The starting design was a 94-residue helical minibinder, set against a copper-binding protein from Acidobacteriota with its third and fourth helices facing a patch of strands and loops.

Target sequence: MTRRACATVLLVALALTGISGHEKFKIVGSIVTVHATQLDVKAVDGATYEIDMNETMQVMQGLKKLPQSVLRPGLQVTVDALGHDMFDLEAVLVTLQQK

Starting binder sequence: LERQVDEVIRAAEQGDDDAVLRRTEQLIDAFRADDNDDNLDLMDRAMDALVRYYRRLVRQGAPADILHRLFERARRLRRIQKRFRRRRQRRQNQ

A model of the two together, with the target as the first chain:
Amino acid sequence: MTRRACATVLLVALALTGISGHEKFKIVGSIVTVHATQLDVKAVDGATYEIDMNETMQVMQGLKKLPQSVLRPGLQVTVDALGHDMFDLEAVLVTLQQK
Amino acid sequence: LERQVDEVIRAAEQGDDDAVLRRTEQLIDAFRADDNDDNLDLMDRAMDALVRYYRRLVRQGAPADILHRLFERARRLRRIQKRFRRRRQRRQNQ
């Protein structure tokens, strides 16, 4: 059962999203600015990443799901993003560092 | 503009960091001065070359100063490219 379900989901996902290669990125750093559709994060490597975001982006702290409205400058985060390259990223998950 | 894009690509292929940085800065200024959505194909070619070059420099352990300066230029060019793409998309939807 699980193999058929996995195959069906993969086929539907590929058909809906087209043939598009995405690379996974993990950005660890602090939020600099929260825009309406973009999150700017200064990473530990010193670079500031401009990461697109939309309403589907999840925010987590530990196991707790939080609304996107908790994001503000100064928060320490790990951003899991997808993109064709490091200059064209869309955030999928923001994990807040627990104090 | 096409020749300027070709010059950036050639400099990146030759591994000439100073030329890439200089010519990319000049190219950004040129795209801003010629604010024409028809330049998107040229921006795509330049951006693809810069991304490949940046990734190569990271793998090679290039000096942080060079990586930072290239990152900043690539980010600025991507910002211009995204602005033109959004404007073109609005035009096509009208």
């Amino acid at each position: 059962m699980t193999r058929r379900a996995c195959a069906t989901v993969l086929l539907v996902a590929l058909a809906l999203t087209g043939i598009s290669g995405h690379e996974k990125f993990k950005i660890v750093g602090s939020i600099v600015t929260v825009h309406a559709t973009q999150l700017d994060v200064k990473a530990v490597d010193g670079a500031t990443y401009e990461i697109d975001m939309n309403e589907t982006m999840q925010v987590m702290q530990g196991l707790k799901k939080l609304p996107q409205s908790v994001l503000r400058p100064g928060l320490q985060v790990t951003v899991d993003a997808l993109g064709h390259d490091m200059f064209d990223l869309e955030a999928v998950l923001v994990t807040l560092q627990q104090k | 503009l096409e020749r300027q894009v070709d010059e950036v690509i050639r400099a990146a292929e030759q591994g000439d960091d100073d030329a890439v940085l200089r010519r990319t800065e000049q190219l950004i200024d040129a795209f801003r001065a010629d604010d024409n959505d028809d330049n998107l194909d040229l921006m795509d070619r330049a951006m693809d070359a810069l991304v490949r070059y940046y990734r190569r420099l990271v793998r090679q352990g290039a000096p942080a100063d060079i990586l930072h300066r290239l990152f900043e230029r690539a980010r600025r060019l991507r910002r211009i490219q995204k602005r033109f793409r959004r404007r073109r998309q609005r035009r096509q939807n009208q």

All structures here are models, and every effect on binding is a computed judgement of the predicted interface, not a measurement.

The target's Phe87, in a loop, sat at the centre of the site, surrounded by the binder's Met47, Val51 and Tyr54 from helix 3 and Phe71, Ala74 and Arg78 from helix 4. Phe71 also lay across the target strand from Ala47 to Tyr49. Around this core, basic binder residues met acidic target ones: Arg55 paired with Glu23, Arg75 and Arg79 with Glu50, Arg78 with Asp85, and Lys82 with Asp52 and Asp88. Each mutant was made from, and compared with, the best design so far, called the template.

## Mutant 1: A74V and R79Q

With A74V and R79Q, both in helix 4, the binder was predicted to bind worse than the starting design. Val74 touched the target's Phe87 as the alanine had, while Gln79 reduced a salt bridge with Glu50 to a neutral hydrogen bond. The binder's His68 gained a hydrogen bond to the backbone of target Gly46, but Met47 lost Phe87 and Arg75 lost its bond to the Thr48 backbone. Either the missing charge or crowding by the branched valine could have been responsible.

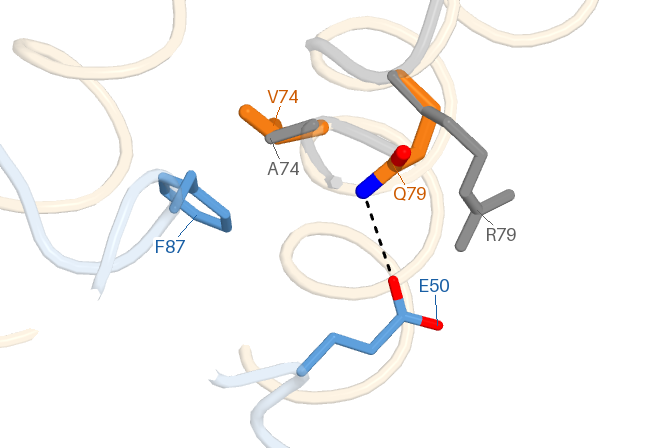
R79Q and A74V near target Glu50 and Phe87, with the old binder laid onto the new pose; old side chains are gray, new ones orange and target residues blue. Dashes in these pictures mark polar contacts in a single prediction; the discussion ignores those that don't recur across predictions.

## Mutant 2: D34A and L67R

The pair D34A, in helix 2, and L67R, in helix 4, ranked better and became the template. Neither position held a steady contact with the target before or after. Elsewhere, the binder's His68 settled against target Gly46, and Arg78 stopped leaning on Asp88. These small shifts do not explain the gain. Both mutations made the binder more positive, which may suit so acidic a site, but their contributions could not be separated.

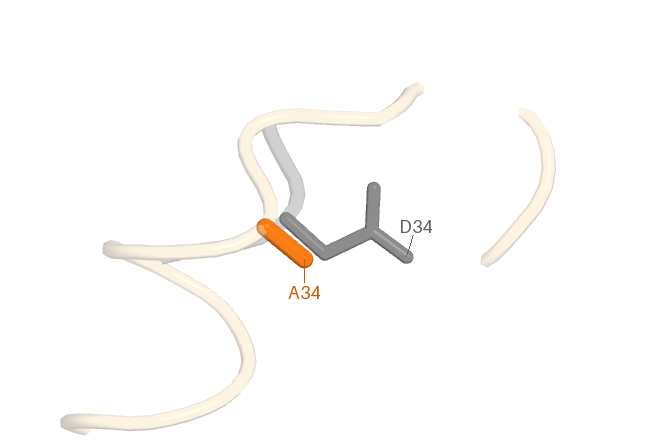
The D34A site, with no target residue close enough to be drawn.

## Mutant 3: A74K and R75N

Combining A74K with R75N had a strongly negative predicted effect. The mutant could not be placed on the target with confidence, so only the old contacts offer clues. Ala74 had fitted against the target's Phe87, where a long, charged lysine might be hard to accommodate. Arg75 had lain along Glu50, formed a salt bridge with it and hydrogen-bonded to the Thr48 backbone, a combination that a short, neutral asparagine is unlikely to reproduce.

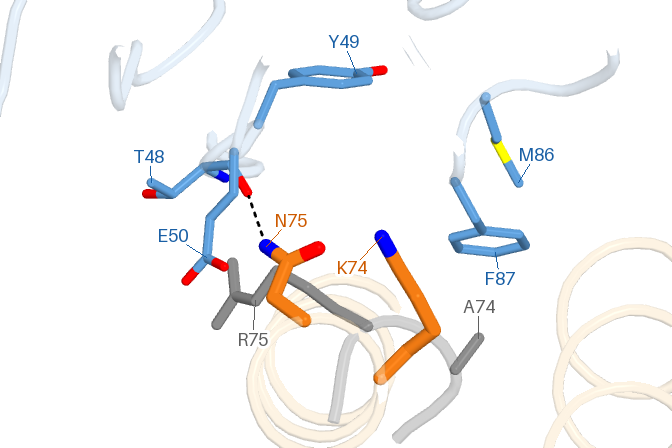
R75N and A74K, shown with target Thr48, Tyr49, Glu50, Met86 and Phe87.

## Mutant 4: H68L

H68L, in helix 4, was superior by the score and was carried forward into the template. In the preceding template, the histidine had touched the target's Gly46 and hydrogen-bonded to the backbone of Asp45. Leucine gave up that bond but covered both Gly46 and Ala47, and the binder's Arg67 now bonded to the Asp45 backbone instead. Glycine and alanine leave a shallow surface that a nonpolar side chain can cover, so the likely benefit was better packing, with the polar role passed to a neighbour.

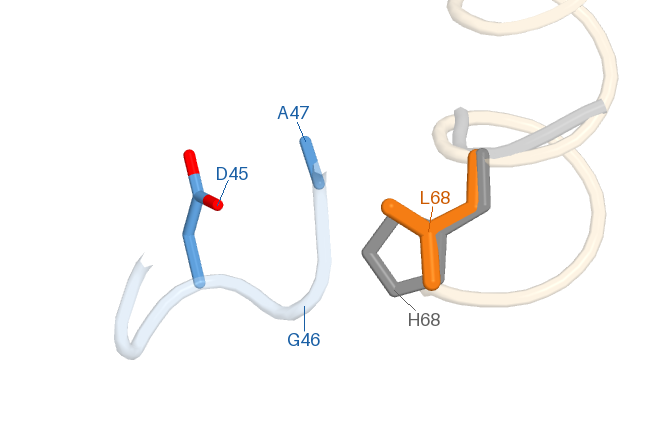
H68L beside target Asp45, Gly46 and Ala47.

## Mutant 5: L68N and K82Y

Predicted binding was sharply reduced by L68N together with K82Y. Asn68 kept contact with the target's Ala47 and bonded to the Thr48 backbone, but left Gly46. Farther along helix 4, Tyr82 rested against Asp88 and hydrogen-bonded to it, in place of the lysine's salt bridges to Asp52 and Asp88.

The pose also shifted. The binder's Ala64 reached Gly46, Phe71 moved off Ala47 and Thr48 toward Glu50 and Met86, and Arg75 lost its backbone bond to Thr48. The new hydrogen bonds apparently could not make up for the lost charge pairing and displaced packing.

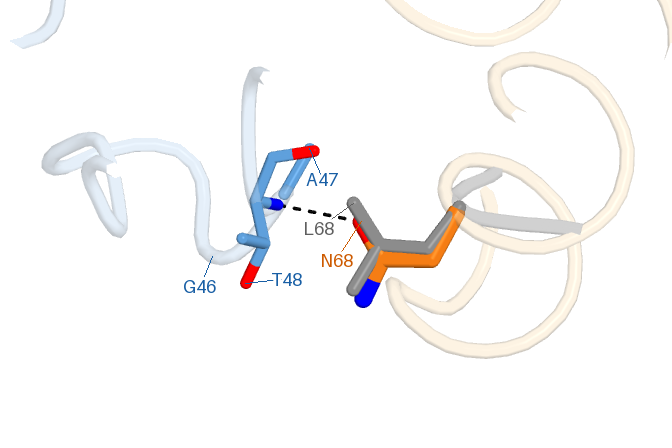
L68N with target Gly46, Ala47 and Thr48, the old binder laid onto the new pose.

## Mutant 6: F71D and A74S

The double mutant F71D and A74S ranked far worse than the template. Both new side chains touched the target's Phe87, but Asp71 reached none of the strand from Ala47 to Tyr49 that phenylalanine had covered. The binder's Arg75 picked up Phe87 and lost its salt bridge to Glu50. A carboxylate in a nonpolar pocket on an acidic target seems the larger problem, although the serine was not tested alone.

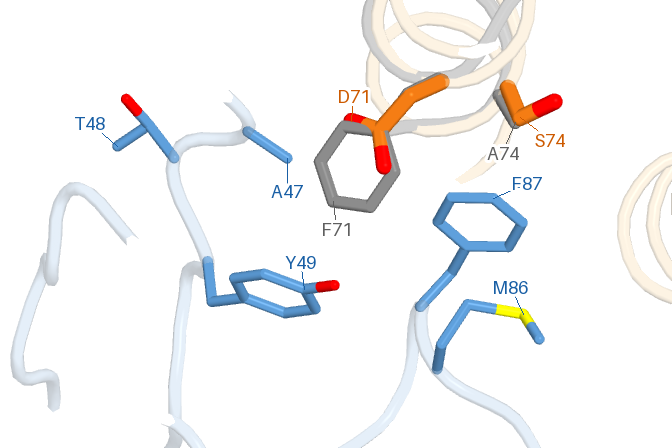
F71D and A74S among target Ala47, Thr48, Tyr49, Met86 and Phe87.

## Mutant 7: L68W and R75I

When L68W was paired with R75I, the binder was predicted to bind much worse. Trp68 hydrogen-bonded to the backbone of the target's Asp45 and stayed over Gly46, but no longer covered Ala47. Ile75 made packing contacts with Glu50 and Phe87, yet could offer neither the salt bridge nor the bond to the Thr48 backbone. Nonpolar contact was probably a poor exchange for those interactions, and the bulky indole may have added to the cost.

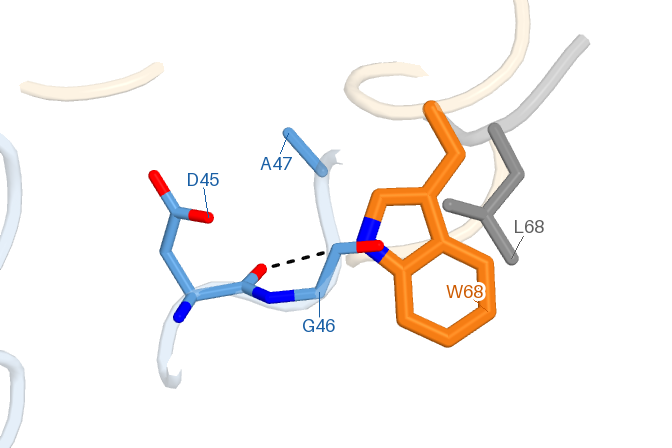
L68W next to target Asp45, Gly46 and Ala47.

## Mutant 8: R67Y

R67Y on its own was inferior by the score. Arginine had donated a hydrogen bond to the backbone of the target's Asp45, whereas tyrosine only grazed that residue. The binder's Phe71 also lost contact with Thr48. This suggests that a long, flexible, positively charged donor suits this loop better than an aromatic ring does.

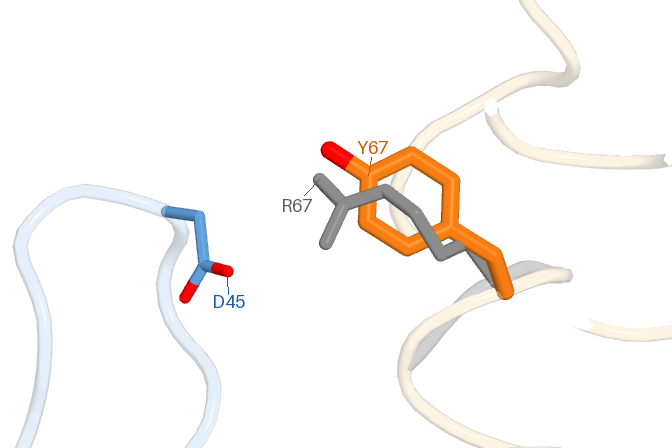
R67Y and the target's Asp45.

## Mutant 9: F71K

For F71K, the predicted effect was heavily negative. No reliable binding arrangement emerged. Phenylalanine had spanned the target's Ala47, Thr48, Tyr49 and Phe87, linking the strand to the loop, and lysine has no comparable flat, nonpolar face. This single mutation marked Phe71 as important, and implied that positive charge is no substitute for packing in the core, even on an acidic target.

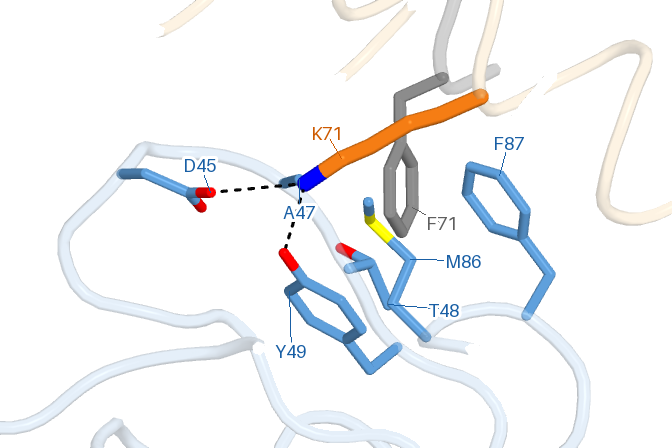
F71K, shown with target Asp45, Ala47, Thr48, Tyr49, Met86 and Phe87.

## Mutant 10: R67F and F71L

Introducing R67F and F71L gave a design that ranked much worse. Its position on the target was too uncertain for new contacts to be read. Phe67 had no side-chain donor for the backbone of target Asp45, and Leu71, though hydrophobic, was smaller than the ring it replaced. Hydrophobicity alone may not suffice at position 71, but the accompanying mutation leaves that open.

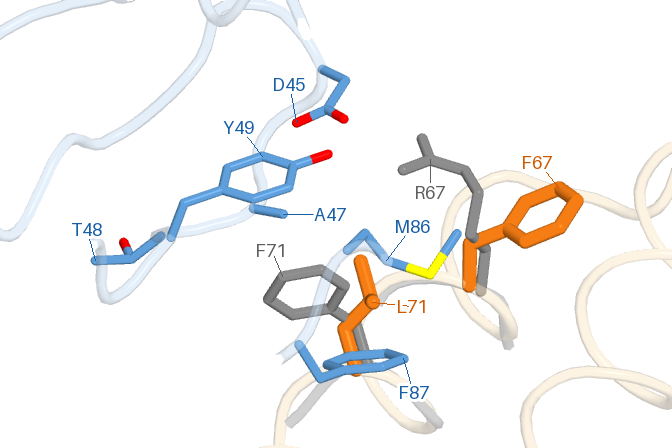
F71L and R67F laid onto the earlier design's pose, with target Asp45, Ala47, Thr48, Tyr49, Met86 and Phe87.

## Mutant 11: R75Y

The single mutation R75Y reduced predicted binding. Tyrosine engaged the target broadly, lying against Tyr49, Glu50 and Phe87 and hydrogen-bonding to the backbones of Glu50 and Met86. Gone were the arginine's salt bridge to Glu50 and its bond to the Thr48 backbone. Those specific interactions were presumably worth more than the wider footprint.

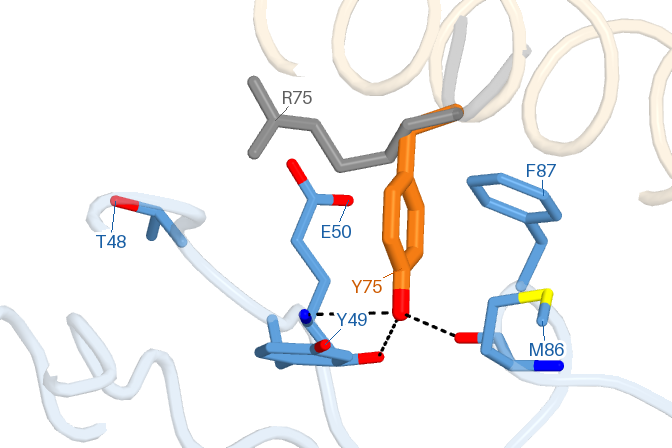
R75Y with target Thr48, Tyr49, Glu50, Met86 and Phe87, the old binder laid onto the new pose.

## Mutant 12: L68V and K82L

L68V with K82L was markedly inferior by the score. The shorter valine still touched the target's Gly46 but fell short of Ala47. Leu82 made no lasting contact, leaving Asp52 and Asp88 without their lysine partner. As in mutant 5, positions 68 and 82 changed together, so both the lost packing and the lost salt bridges remain plausible causes.

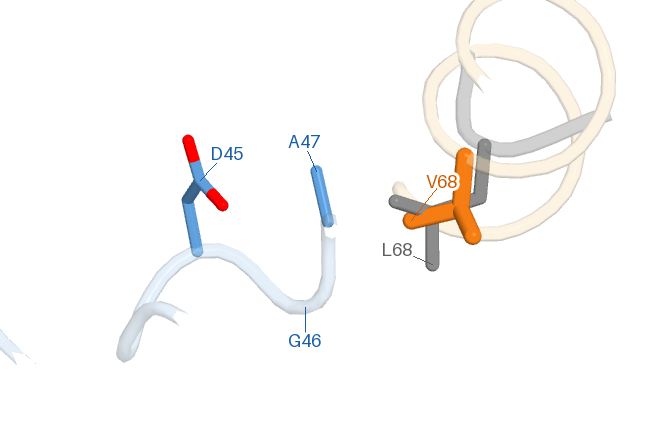
L68V beside target Asp45, Gly46 and Ala47.

## Mutant 13: L68I and R75Y

A mutant carrying L68I and R75Y was predicted to bind far worse than the template. Tyr75 made the same contacts as in mutant 11, and Ile68 covered the target's Gly46 and Ala47 as leucine had. However, the binder's Arg67 lost its bond to the Asp45 backbone. Since R75Y alone had cost less, isoleucine appears to have added a penalty, perhaps because branching close to the helix backbone altered the local fit.

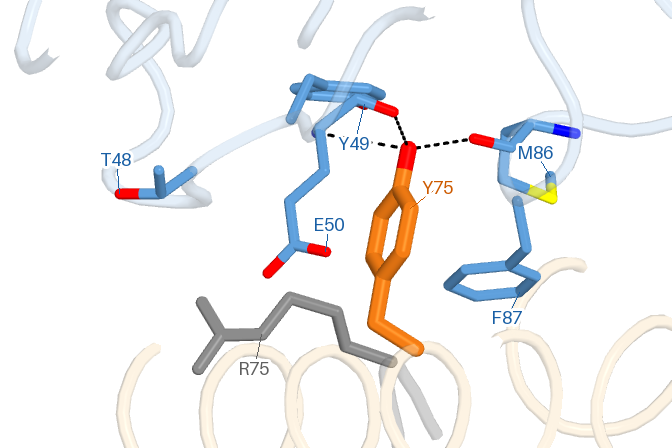
R75Y amid target Thr48, Tyr49, Glu50, Met86 and Phe87.

## Mutant 14: Y54L and F71G

Y54L, in helix 3, and F71G, in helix 4, together brought a large fall in predicted binding. Leu54 held on to the target's Phe87 but lost Met86. Gly71 merely brushed Phe87 and left the strand uncovered. The binder's Arg75 gained contact with Phe87, while Arg67 let go of Asp45. Removing both rings probably hollowed out the core, and glycine may also have loosened the helix.

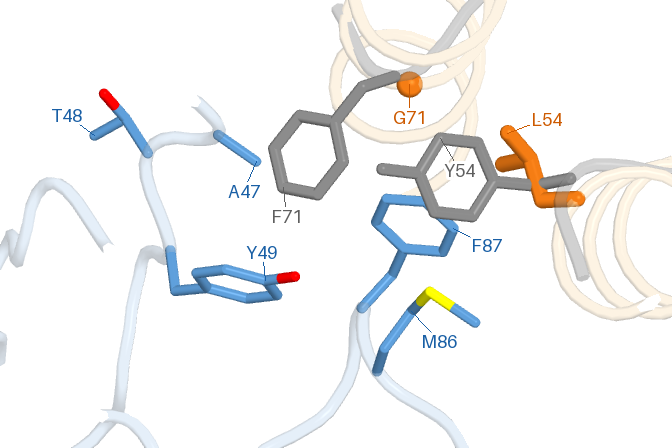
F71G and Y54L with target Ala47, Thr48, Tyr49, Met86 and Phe87.

## Mutant 15: R67I

R67I ranked far below the template. Isoleucine could not replace the hydrogen bond to the backbone of target Asp45 and found no stable contact of its own. Loss of that bond and of the positive charge probably contributed, though the contacts alone do not account for so large a drop.

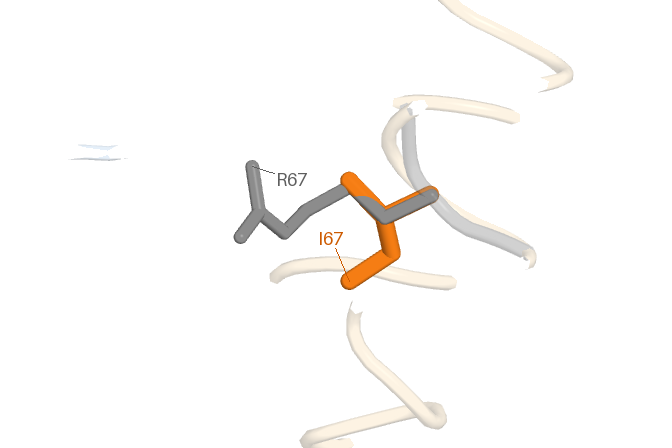
R67I with the old binder laid onto the new pose and no target residue near enough to be drawn.

## Mutant 16: R67L

R67L, which restored the starting residue, had a negative predicted effect. Leucine also lost the bond to the target's Asp45 and made no persistent contact. It cost less than isoleucine, possibly because leucine sits more comfortably in a helix. With Ala34 still present, this reversal showed that the predictions preferred arginine at position 67 in its own right, at least alongside Leu68.

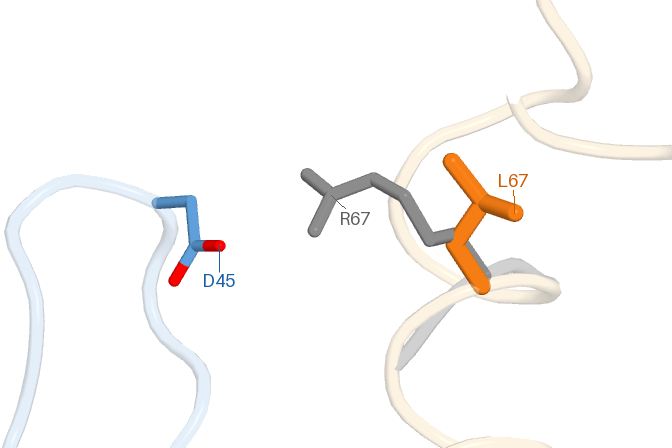
R67L near the target's Asp45.

## Mutant 17: L68F and R75L

With L68F and R75L in place, predicted binding was greatly reduced. Phe68 spread over the target's Asp45, Gly46 and Ala47, but the binder's Arg67 lost its backbone bond to Asp45. Leu75, like isoleucine before it, lay against Glu50 and Phe87 without arginine's polar interactions. The binder's Arg78 regained contact with Asp88. Once more, added packing seemed unable to repay lost hydrogen bonds and charge pairing.

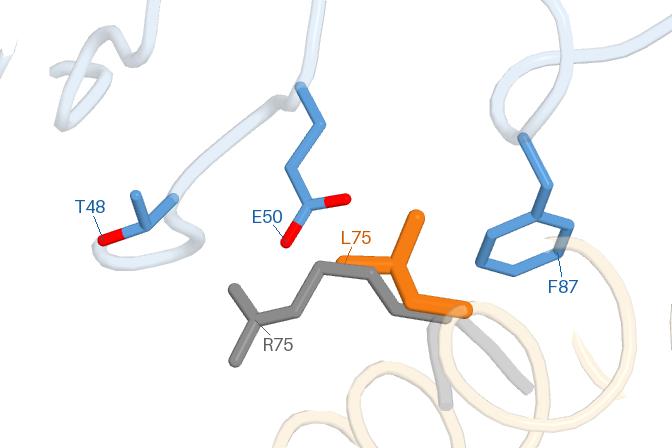
R75L with target Thr48, Glu50 and Phe87.

## The final design

The best design overall was mutant 4, carrying D34A, L67R and H68L. It ranked far better than the start, and its interface was predicted with confidence.

Final binder sequence: LERQVDEVIRAAEQGDDDAVLRRTEQLIDAFRAADNDDNLDLMDRAMDALVRYYRRLVRQGAPADIRLRLFERARRLRRIQKRFRRRRQRRQNQ

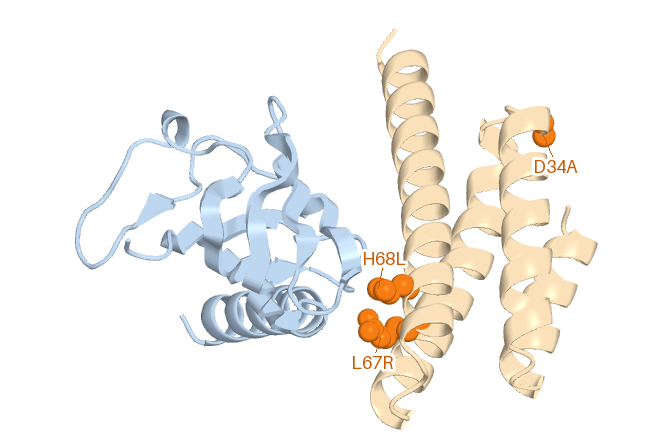
The whole final complex, with the target in pale blue, the binder in pale orange and side chains that differ from the start as orange spheres.

## What the target wants from a binder

The predictions favor a nonpolar core around the target's Phe87, with the binder's Phe71 bridging from that ring to the Ala47 to Tyr49 strand. Met47, Val51, Tyr54 and a small Ala74 completed this core, though none was varied alone. At its edge, they favor leucine at binder position 68 to cover Gly46 and Ala47, and arginine at 67 to reach the Asp45 backbone. Ala34 made no steady contact, and its value remains unknown.

Around the core, they favor long, basic side chains, most clearly Arg75, which engaged both Glu50 and the Thr48 backbone. Arg79 and Lys82 also seem worth keeping, on evidence from double mutants only, while Arg55 and Arg78 held their salt bridges to Glu23 and Asp85 but were never mutated. The changes to avoid, by these predictions, are charged or smaller residues at position 71, bulky or beta-branched replacements for Leu68, and trading the basic rim for neutral side chains, even ones that touch more of the target.